A helical methionine stands out in this site, cradled by side chains from the binder's first and third helices. It belongs to a JAB domain-containing protein from Xanthomonadaceae, the target of a 63-residue minibinder whose short closing strand pairs with a target strand.

Target sequence: MNRFAVGTLLAATVSLLPFHASAAPPQPVGEFVSEPGEALNDFLLRIAPALDQHTRESGHEVCGMVAQSAGSERFGVRLGSTKGAMTCSMSRSNVPDGMHALNVSIHSHPHTRSVFPTSADVSFYAENPMVSGRMVKRGRPEKVGGAYFSGGDYAAGPGYLVAEGQVLYQEGKGTERNLGNFTLTPGLLAQTN

Starting binder: MATYEEKADALARAFGALPEEERRAHIEKLRRQGFDPEKLTLGQIAFIYFSRKNGIAIFSSLD

Folding the sequences together gives this model.
């Protein structure tokens, strides 16, 4: 008799934990794959305008998980939006077909320091109250961060941030660094399509 | 839908039911990542644990 099978069945009954595991599938924003031999940081700097442009045009945050091909030849990211002005979420396995997720993310922040929450933001904080310790409301503007990582961003683990014309990286508090800038040149914004 | 307090309590209870060595390892990992666990609520500590365990990435500009 395999006692492990019984233990596995009992563990499955605890799946009612209060943590909301279902992030609604994000709206597709774009899917990108690196060139052969392209370094990860160069790849992410190259795609950062796509996150920035979507957030500017829609008012919504964009996020994605960094992935790598089986042969380690390519990096990839499947970008999505959960239509939050100040939030974004997804499964860590939401990556291009044929790739495996790395333990690194990328996301964007709002282009302004104050936003009105969307209905997606309201639902986000209602389903994940521990992220901020408070709720938000559609009719009440919220102060939001610019080119810095929030406590929630550190909690998500290592990641890249696209904000205020910069790409930042962190792998814990005190490790932050700027990898490059892309909004210092107006012509760069014109090239982001 | 459960209130903030109900969700916080349920998360804290679920985390507290984990083996002691698993709880300690998580808290030590938080310290290495620059958190001060004594400034987090137990519900917040648990939230970070379970979101990572369940493979969900959550990003918020509020802070």
């Amino acid at each position: 008799m395999n006692r492990f099978a019984v233990g596995t069945l009992l563990a499955a009954t605890v799946s009612l934990l209060p943590f909301h595991a279902s992030a609604a599938p994000p709206q597709p924003v774009g899917e990108f794959v690196s060139e052969p031999g392209e370094a990860l940081n160069d790849f992410l700097l190259r795609i950062a305008p796509a996150l920035d442009q979507h957030t500017r045009e829609s008012g919504h945050e964009v996020c994605g998980m960094v992935a790598q091909s089986a042969g380690s030849e390519r990096f990839g990211v499947r970008l999505g939006s959960t239509k939050g002005a100040m939030t974004c979420s997804m499964s860590r396995s939401n990556v291009p077909d044929g790739m495996h997720a790395l333990n690194v993310s990328i996301h964007s922040h709002p282009h302004t320091r104050s936003v009105f929450p969307t209905s997606a933001d309201v639902s986000f904080y209602a389903e994940n109250p521990m992220v901020s310790g408070r709720m938000v409301k559609r009719g009440r503007p919220e102060k939001v961060g610019g080119a810095y990582f929030s406590g929630g961003d550190y909690a998500a683990g290592p990641g890249y941030l696209v904000a205020e014309g910069q790409v930042l990286y962190q792998e814990g508090k005190g490790t932050e660094r700027n990898l490059g800038n892309f909004t210092l040149t107006p012509g760069l914004l014109a090239q982001t399509n | 839908m459960a209130t903030y307090e109900e969700k916080a309590d349920a998360l804290a209870r679920a985390f507290g039911a984990l083996p002691e060595e698993e709880r300690r390892a998580h808290i030590e990992k938080l310290r290495r990542q620059g958190f001060d666990p004594e400034k987090l609520t137990l519900g917040q500590i648990a939230f970070i644990y379970f979101s990572r365990k369940n493979g969900i990435a959550i990003f918020s500009s509020l802070d």

Every structure and outcome here is a computed prediction, unconfirmed by experiment. Each candidate is compared with the reference, the best design so far. Changed residues are always the binder's.

## Ser61 to Asn

Ser61, just past the binder's strand, hydrogen-bonds to target Glu61 and pairs its backbone with Met86 and Gly145. With Asn here, the candidate outperforms the start in silico and becomes the reference. Asn61 loses the Glu61 bond in this model but packs against Met86, stays against His109 and Val144, and bonds to the Gly145 backbone. The longer polar side chain probably fits this niche better.

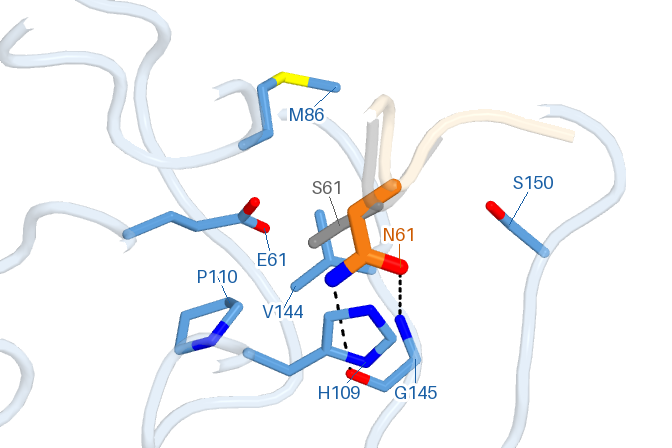
Ser61 to Asn, with the old side chain gray, the new one orange and target residues, including Glu61, Met86 and Gly145, blue. The close-ups each come from a single predicted structure, whose polar contacts are dashed; the description keeps to bonds found in a majority of the models.

## Ala14 to Ser

Ala14, in the first helix, only grazes target Leu10 and Val14. Ser scores level with the reference and is not kept. It reaches target Pro18, apparently too peripheral a contact to matter.

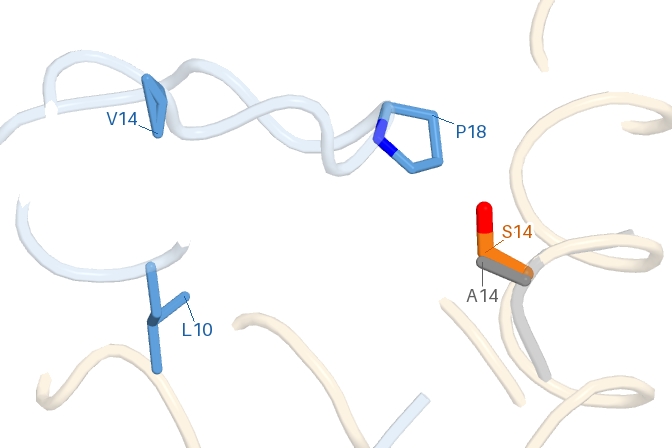
Ala14 to Ser, beside target Leu10, Val14 and Pro18.

## Gly43 to Ala

Gly43, in the third helix, lies just within reach of target Met130. Predicted binding is essentially unchanged with Ala, so Gly stays. The added methyl still only brushes Met130.

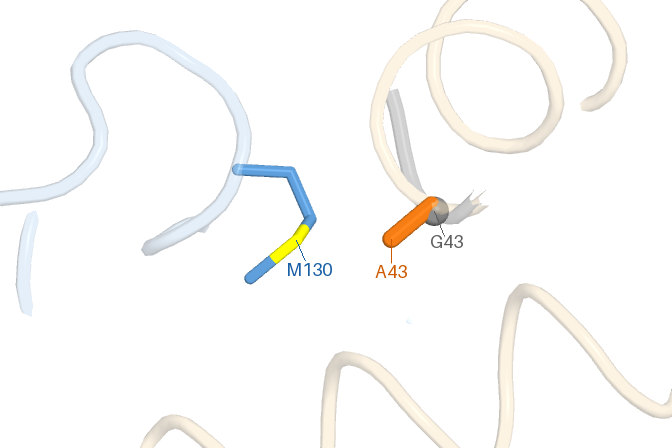
Gly43 to Ala, near target Met130.

## Gln33 to Ser and Gly34 to Gln

Gln33 ends the second helix with a backbone hydrogen bond to target Lys173, which the adjoining loop residue Gly34 skims. This candidate scores far below the reference and is dropped. Ser33 loses the bond, Gln34 finds no lasting partner, and binder Arg52 ends up near the like charge of target Arg92. Removing a glycine may distort the turn, but neither change is tested alone.

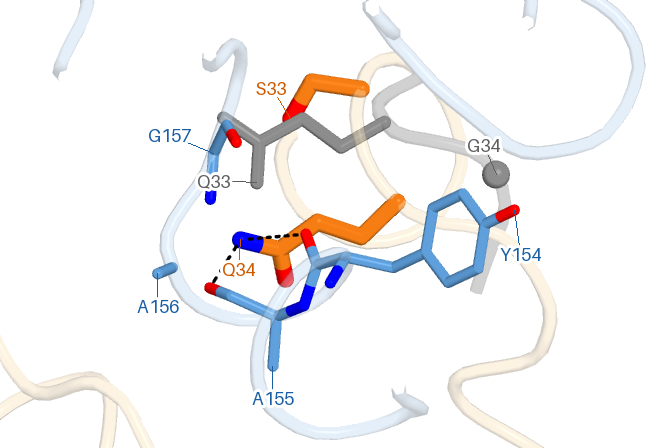
Gln33 to Ser and Gly34 to Gln, with the old binder laid onto the new pose near target Tyr154 to Gly157.

## Lys7 to Val

From the first helix, Lys7 bonds to the backbone of target Ala126 and leans on Pro129. Val makes no appreciable difference by the score, and the reference stands. It rests against target Pro18, Pro129 and Met130, so nonpolar packing may offset the lost bond.

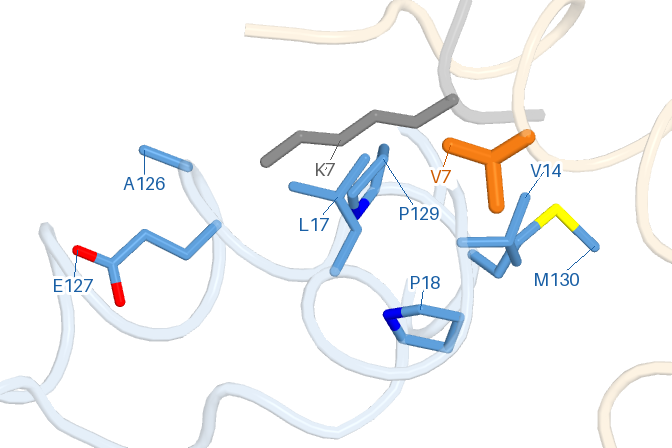
Lys7 to Val, among target Pro18, Ala126, Pro129 and Met130.

## Ser51 to Ala

Ser51, in the third helix, sits against target Phe19. The Ala candidate is an equivalent predicted binder and is not adopted. The contact survives, suggesting that the hydroxyl contributes little.

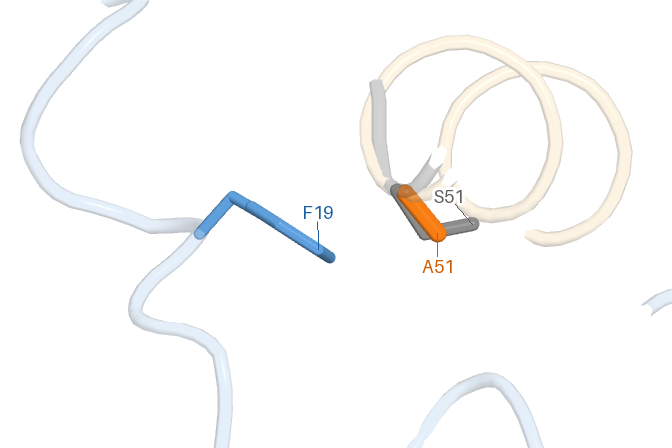
Ser51 to Ala, next to target Phe19.

## Ile48 to Leu and Ala57 to Arg

Ile48, in the third helix, touches target Ala155, while Ala57, in the strand, pairs its backbone with target Met90 and contacts Arg92. Together the changes are predicted to impair binding severely, and both are discarded. The binder can no longer be placed reliably, so there are no new contacts to interpret. Repulsion between Arg57 and target Arg92 is plausible, though Leu48 could also be responsible.

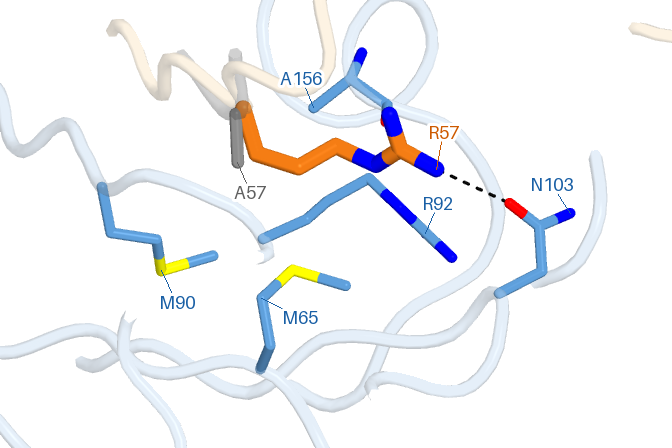
Ala57 to Arg, with target Met65, Met90 and Arg92.

## Asn61 to Ala

Asn61 nestles among target Met86, His109 and Val144 and bonds to the Gly145 backbone. Ala is inferior by the score, so Asn remains. Ala61 keeps these neighbors and makes backbone bonds to Met86 and Gly145, so the contacts explain little. Since Asn scores above both Ser and Ala, its size or its amide probably helps.

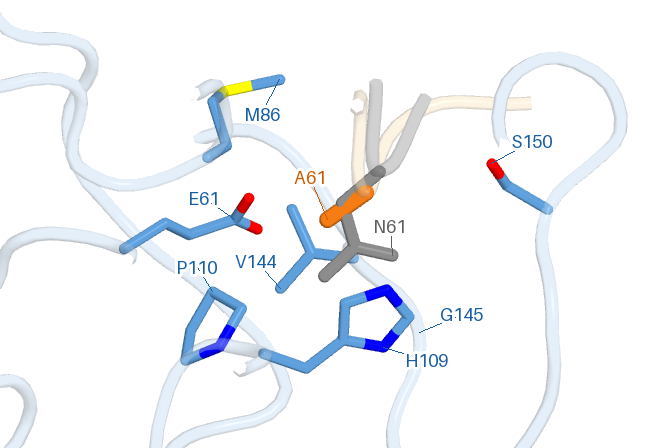
Asn61 to Ala, amid target Met86, His109, Val144 and Gly145.

## Phe59 to His

Phe59 pairs its backbone with target Cys88 and sets its ring among Cys63, Ser105, His107 and Ala156. His performs comparably in silico, and Phe is retained. His59 preserves the strand pairing and hydrogen-bonds to target Ser105, His107 and Asp153. This partly polar pocket seems to accept hydrogen bonds in exchange for packing.

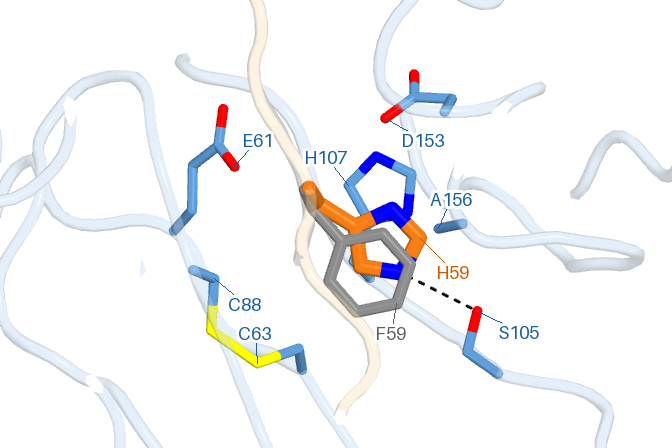
Phe59 to His, surrounded by target Cys88, Ser105, His107 and Asp153.

## Phe47 to Asn

Phe47, in the third helix, spans target Phe19, Asn128, Met130 and Val131. Asn makes a much poorer predicted binder and is rejected. Of those partners only Met130 remains, presumably because a short polar side chain cannot bridge this largely hydrophobic patch.

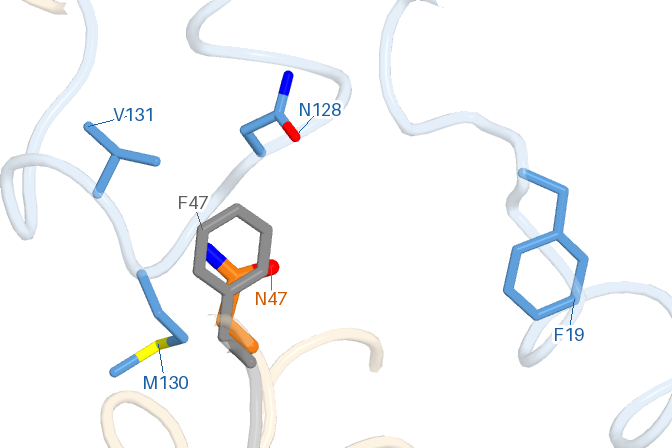
Phe47 to Asn, facing target Phe19, Asn128, Met130 and Val131.

## Gly43 to Ala and Ile56 to Trp

Gly43 hardly reaches target Met130, and Ile56, in the strand, makes only glancing contact with target Phe19, Ala21 and Met90 through Arg92. The pair scores on a par with the reference, and neither is carried forward. Ala43 remains marginal, while Trp56 lies against target His20, Met90 and Ser91 and bonds through its backbone to Arg92. The contacts do not explain why this brings no gain.

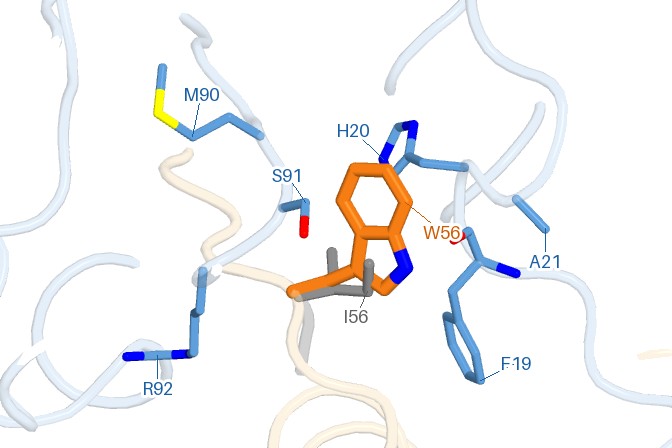
Ile56 to Trp, alongside target His20, Met90, Ser91 and Arg92.

## Tyr4 to Trp

Tyr4, early in the first helix, covers target Pro129 and Met130. Trp leaves predicted binding about where it was, so Tyr stays. The larger ring keeps Pro129 and trades Met130 for Gly133 and Met135, seemingly an even exchange.

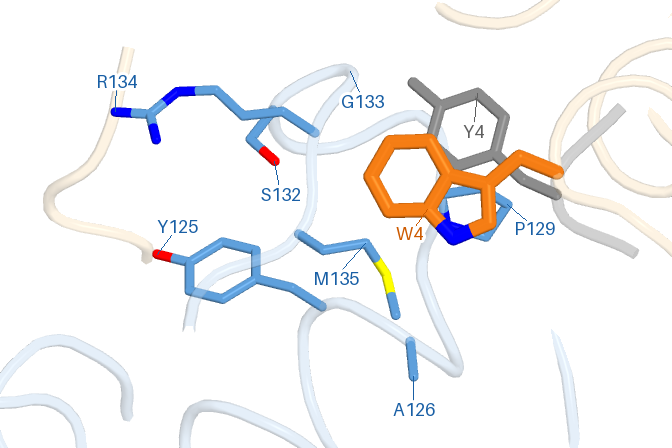
Tyr4 to Trp, near target Pro129, Gly133 and Met135.

## Phe47 to Ala

This change removes the ring that links target Phe19 to Asn128, Met130 and Val131. The candidate underperforms badly in silico and is set aside. Ala47 still touches Phe19 and Met130 but loses the others, and binder Tyr4 and Ala8 also lose Met130. The ring may therefore help seat the first helix as well.

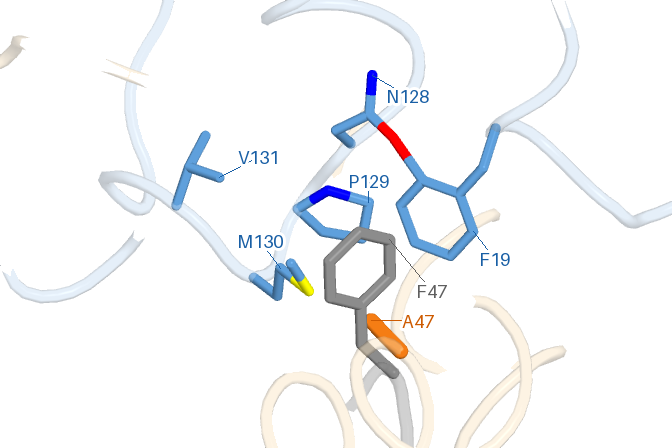
Phe47 to Ala, with target Phe19, Met130 and Val131.

## Phe47 to His

Here another aromatic ring replaces the one against target Phe19, Asn128, Met130 and Val131. His scores below the reference, though less drastically than Asn or Ala, and Phe stays. His47 keeps all these partners. The series suggests that a ring supplies the shape, while hydrophobicity gives Phe its advantage.

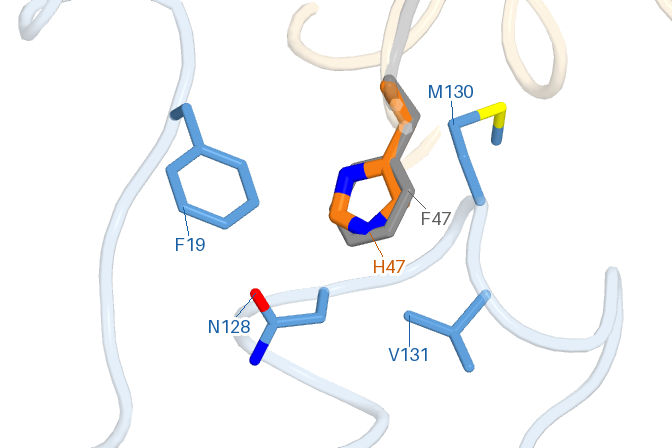
Phe47 to His, beside target Phe19, Asn128, Met130 and Val131.

## Lys7 to Val and Ala57 to Tyr

Lys7 contacts target Ala126 and Pro129, and Ala57 pairs with target Met90 while touching Arg92. The combination is predicted to improve binding and becomes the reference. Val7 meets Pro129 and Met130, while Tyr57 keeps the backbone pairing and spreads over target Met65, Met90, Arg92 and Ala156. Binder Arg52 also gains hydrogen bonds to target Arg92 and Tyr154. Since Val7 alone was neutral, the gain probably comes from Tyr57 covering surface that Ala could not reach.

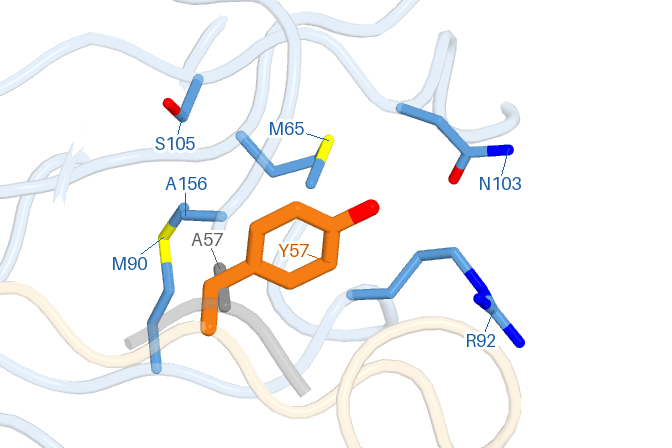
Ala57 to Tyr, among target Met65, Met90, Arg92 and Ala156.

## Ile58 to Leu

Ile58 points from the strand toward target Phe124 and Val131. Leu is superior by the score and is kept. It holds both contacts and adds target Asn128, while binder Tyr57 now reaches target Ser105. Moving the side-chain branch away from the backbone may let the strand settle more snugly.

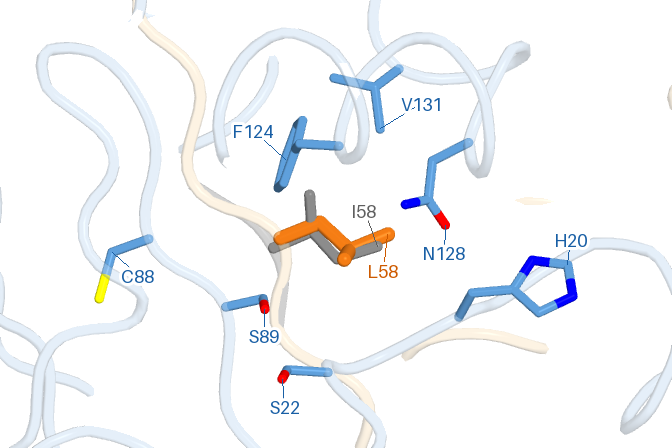
Ile58 to Leu, next to target Phe124, Asn128 and Val131.

## What the target wants

The best design carries Lys7 to Val, Ala57 to Tyr, Ile58 to Leu and Ser61 to Asn. It is a far better predicted binder than the start, with a confidently modelled interface.

Final binder: MATYEEVADALARAFGALPEEERRAHIEKLRRQGFDPEKLTLGQIAFIYFSRKNGIYLFSNLD

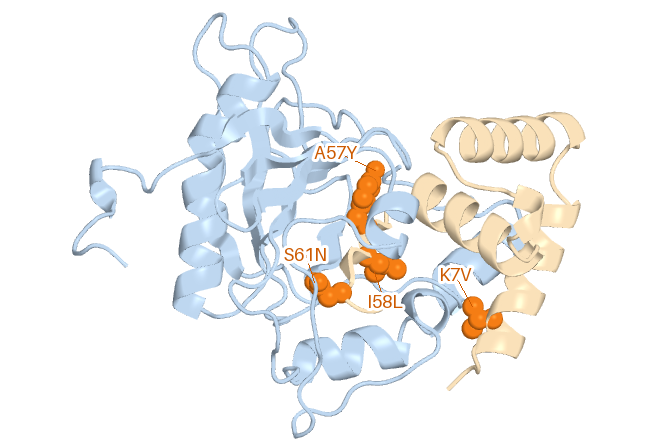
The final complex, with the target pale blue, the binder pale orange and side chains that differ from the start as orange spheres.

The predictions favor a binder strand paired with target Cys88 and Met90, carrying Tyr at 57 against Met65 and Met90 and Leu at 58 against Phe124 and Val131. Either Phe or His suits position 59, and Asn is preferred to smaller residues at 61. On the helices, position 47 calls for a hydrophobic ring bridging target Phe19, Met130 and Val131, whereas binder positions 4, 7, 14, 43, 51 and 56 tolerate the changes tried without clear benefit.

The predictions disfavor small or polar residues at 47. They also argue against Ser33 with Gln34, near the backbone bond to target Lys173, and against Leu48 with Arg57, although in neither pair is the responsible change isolated.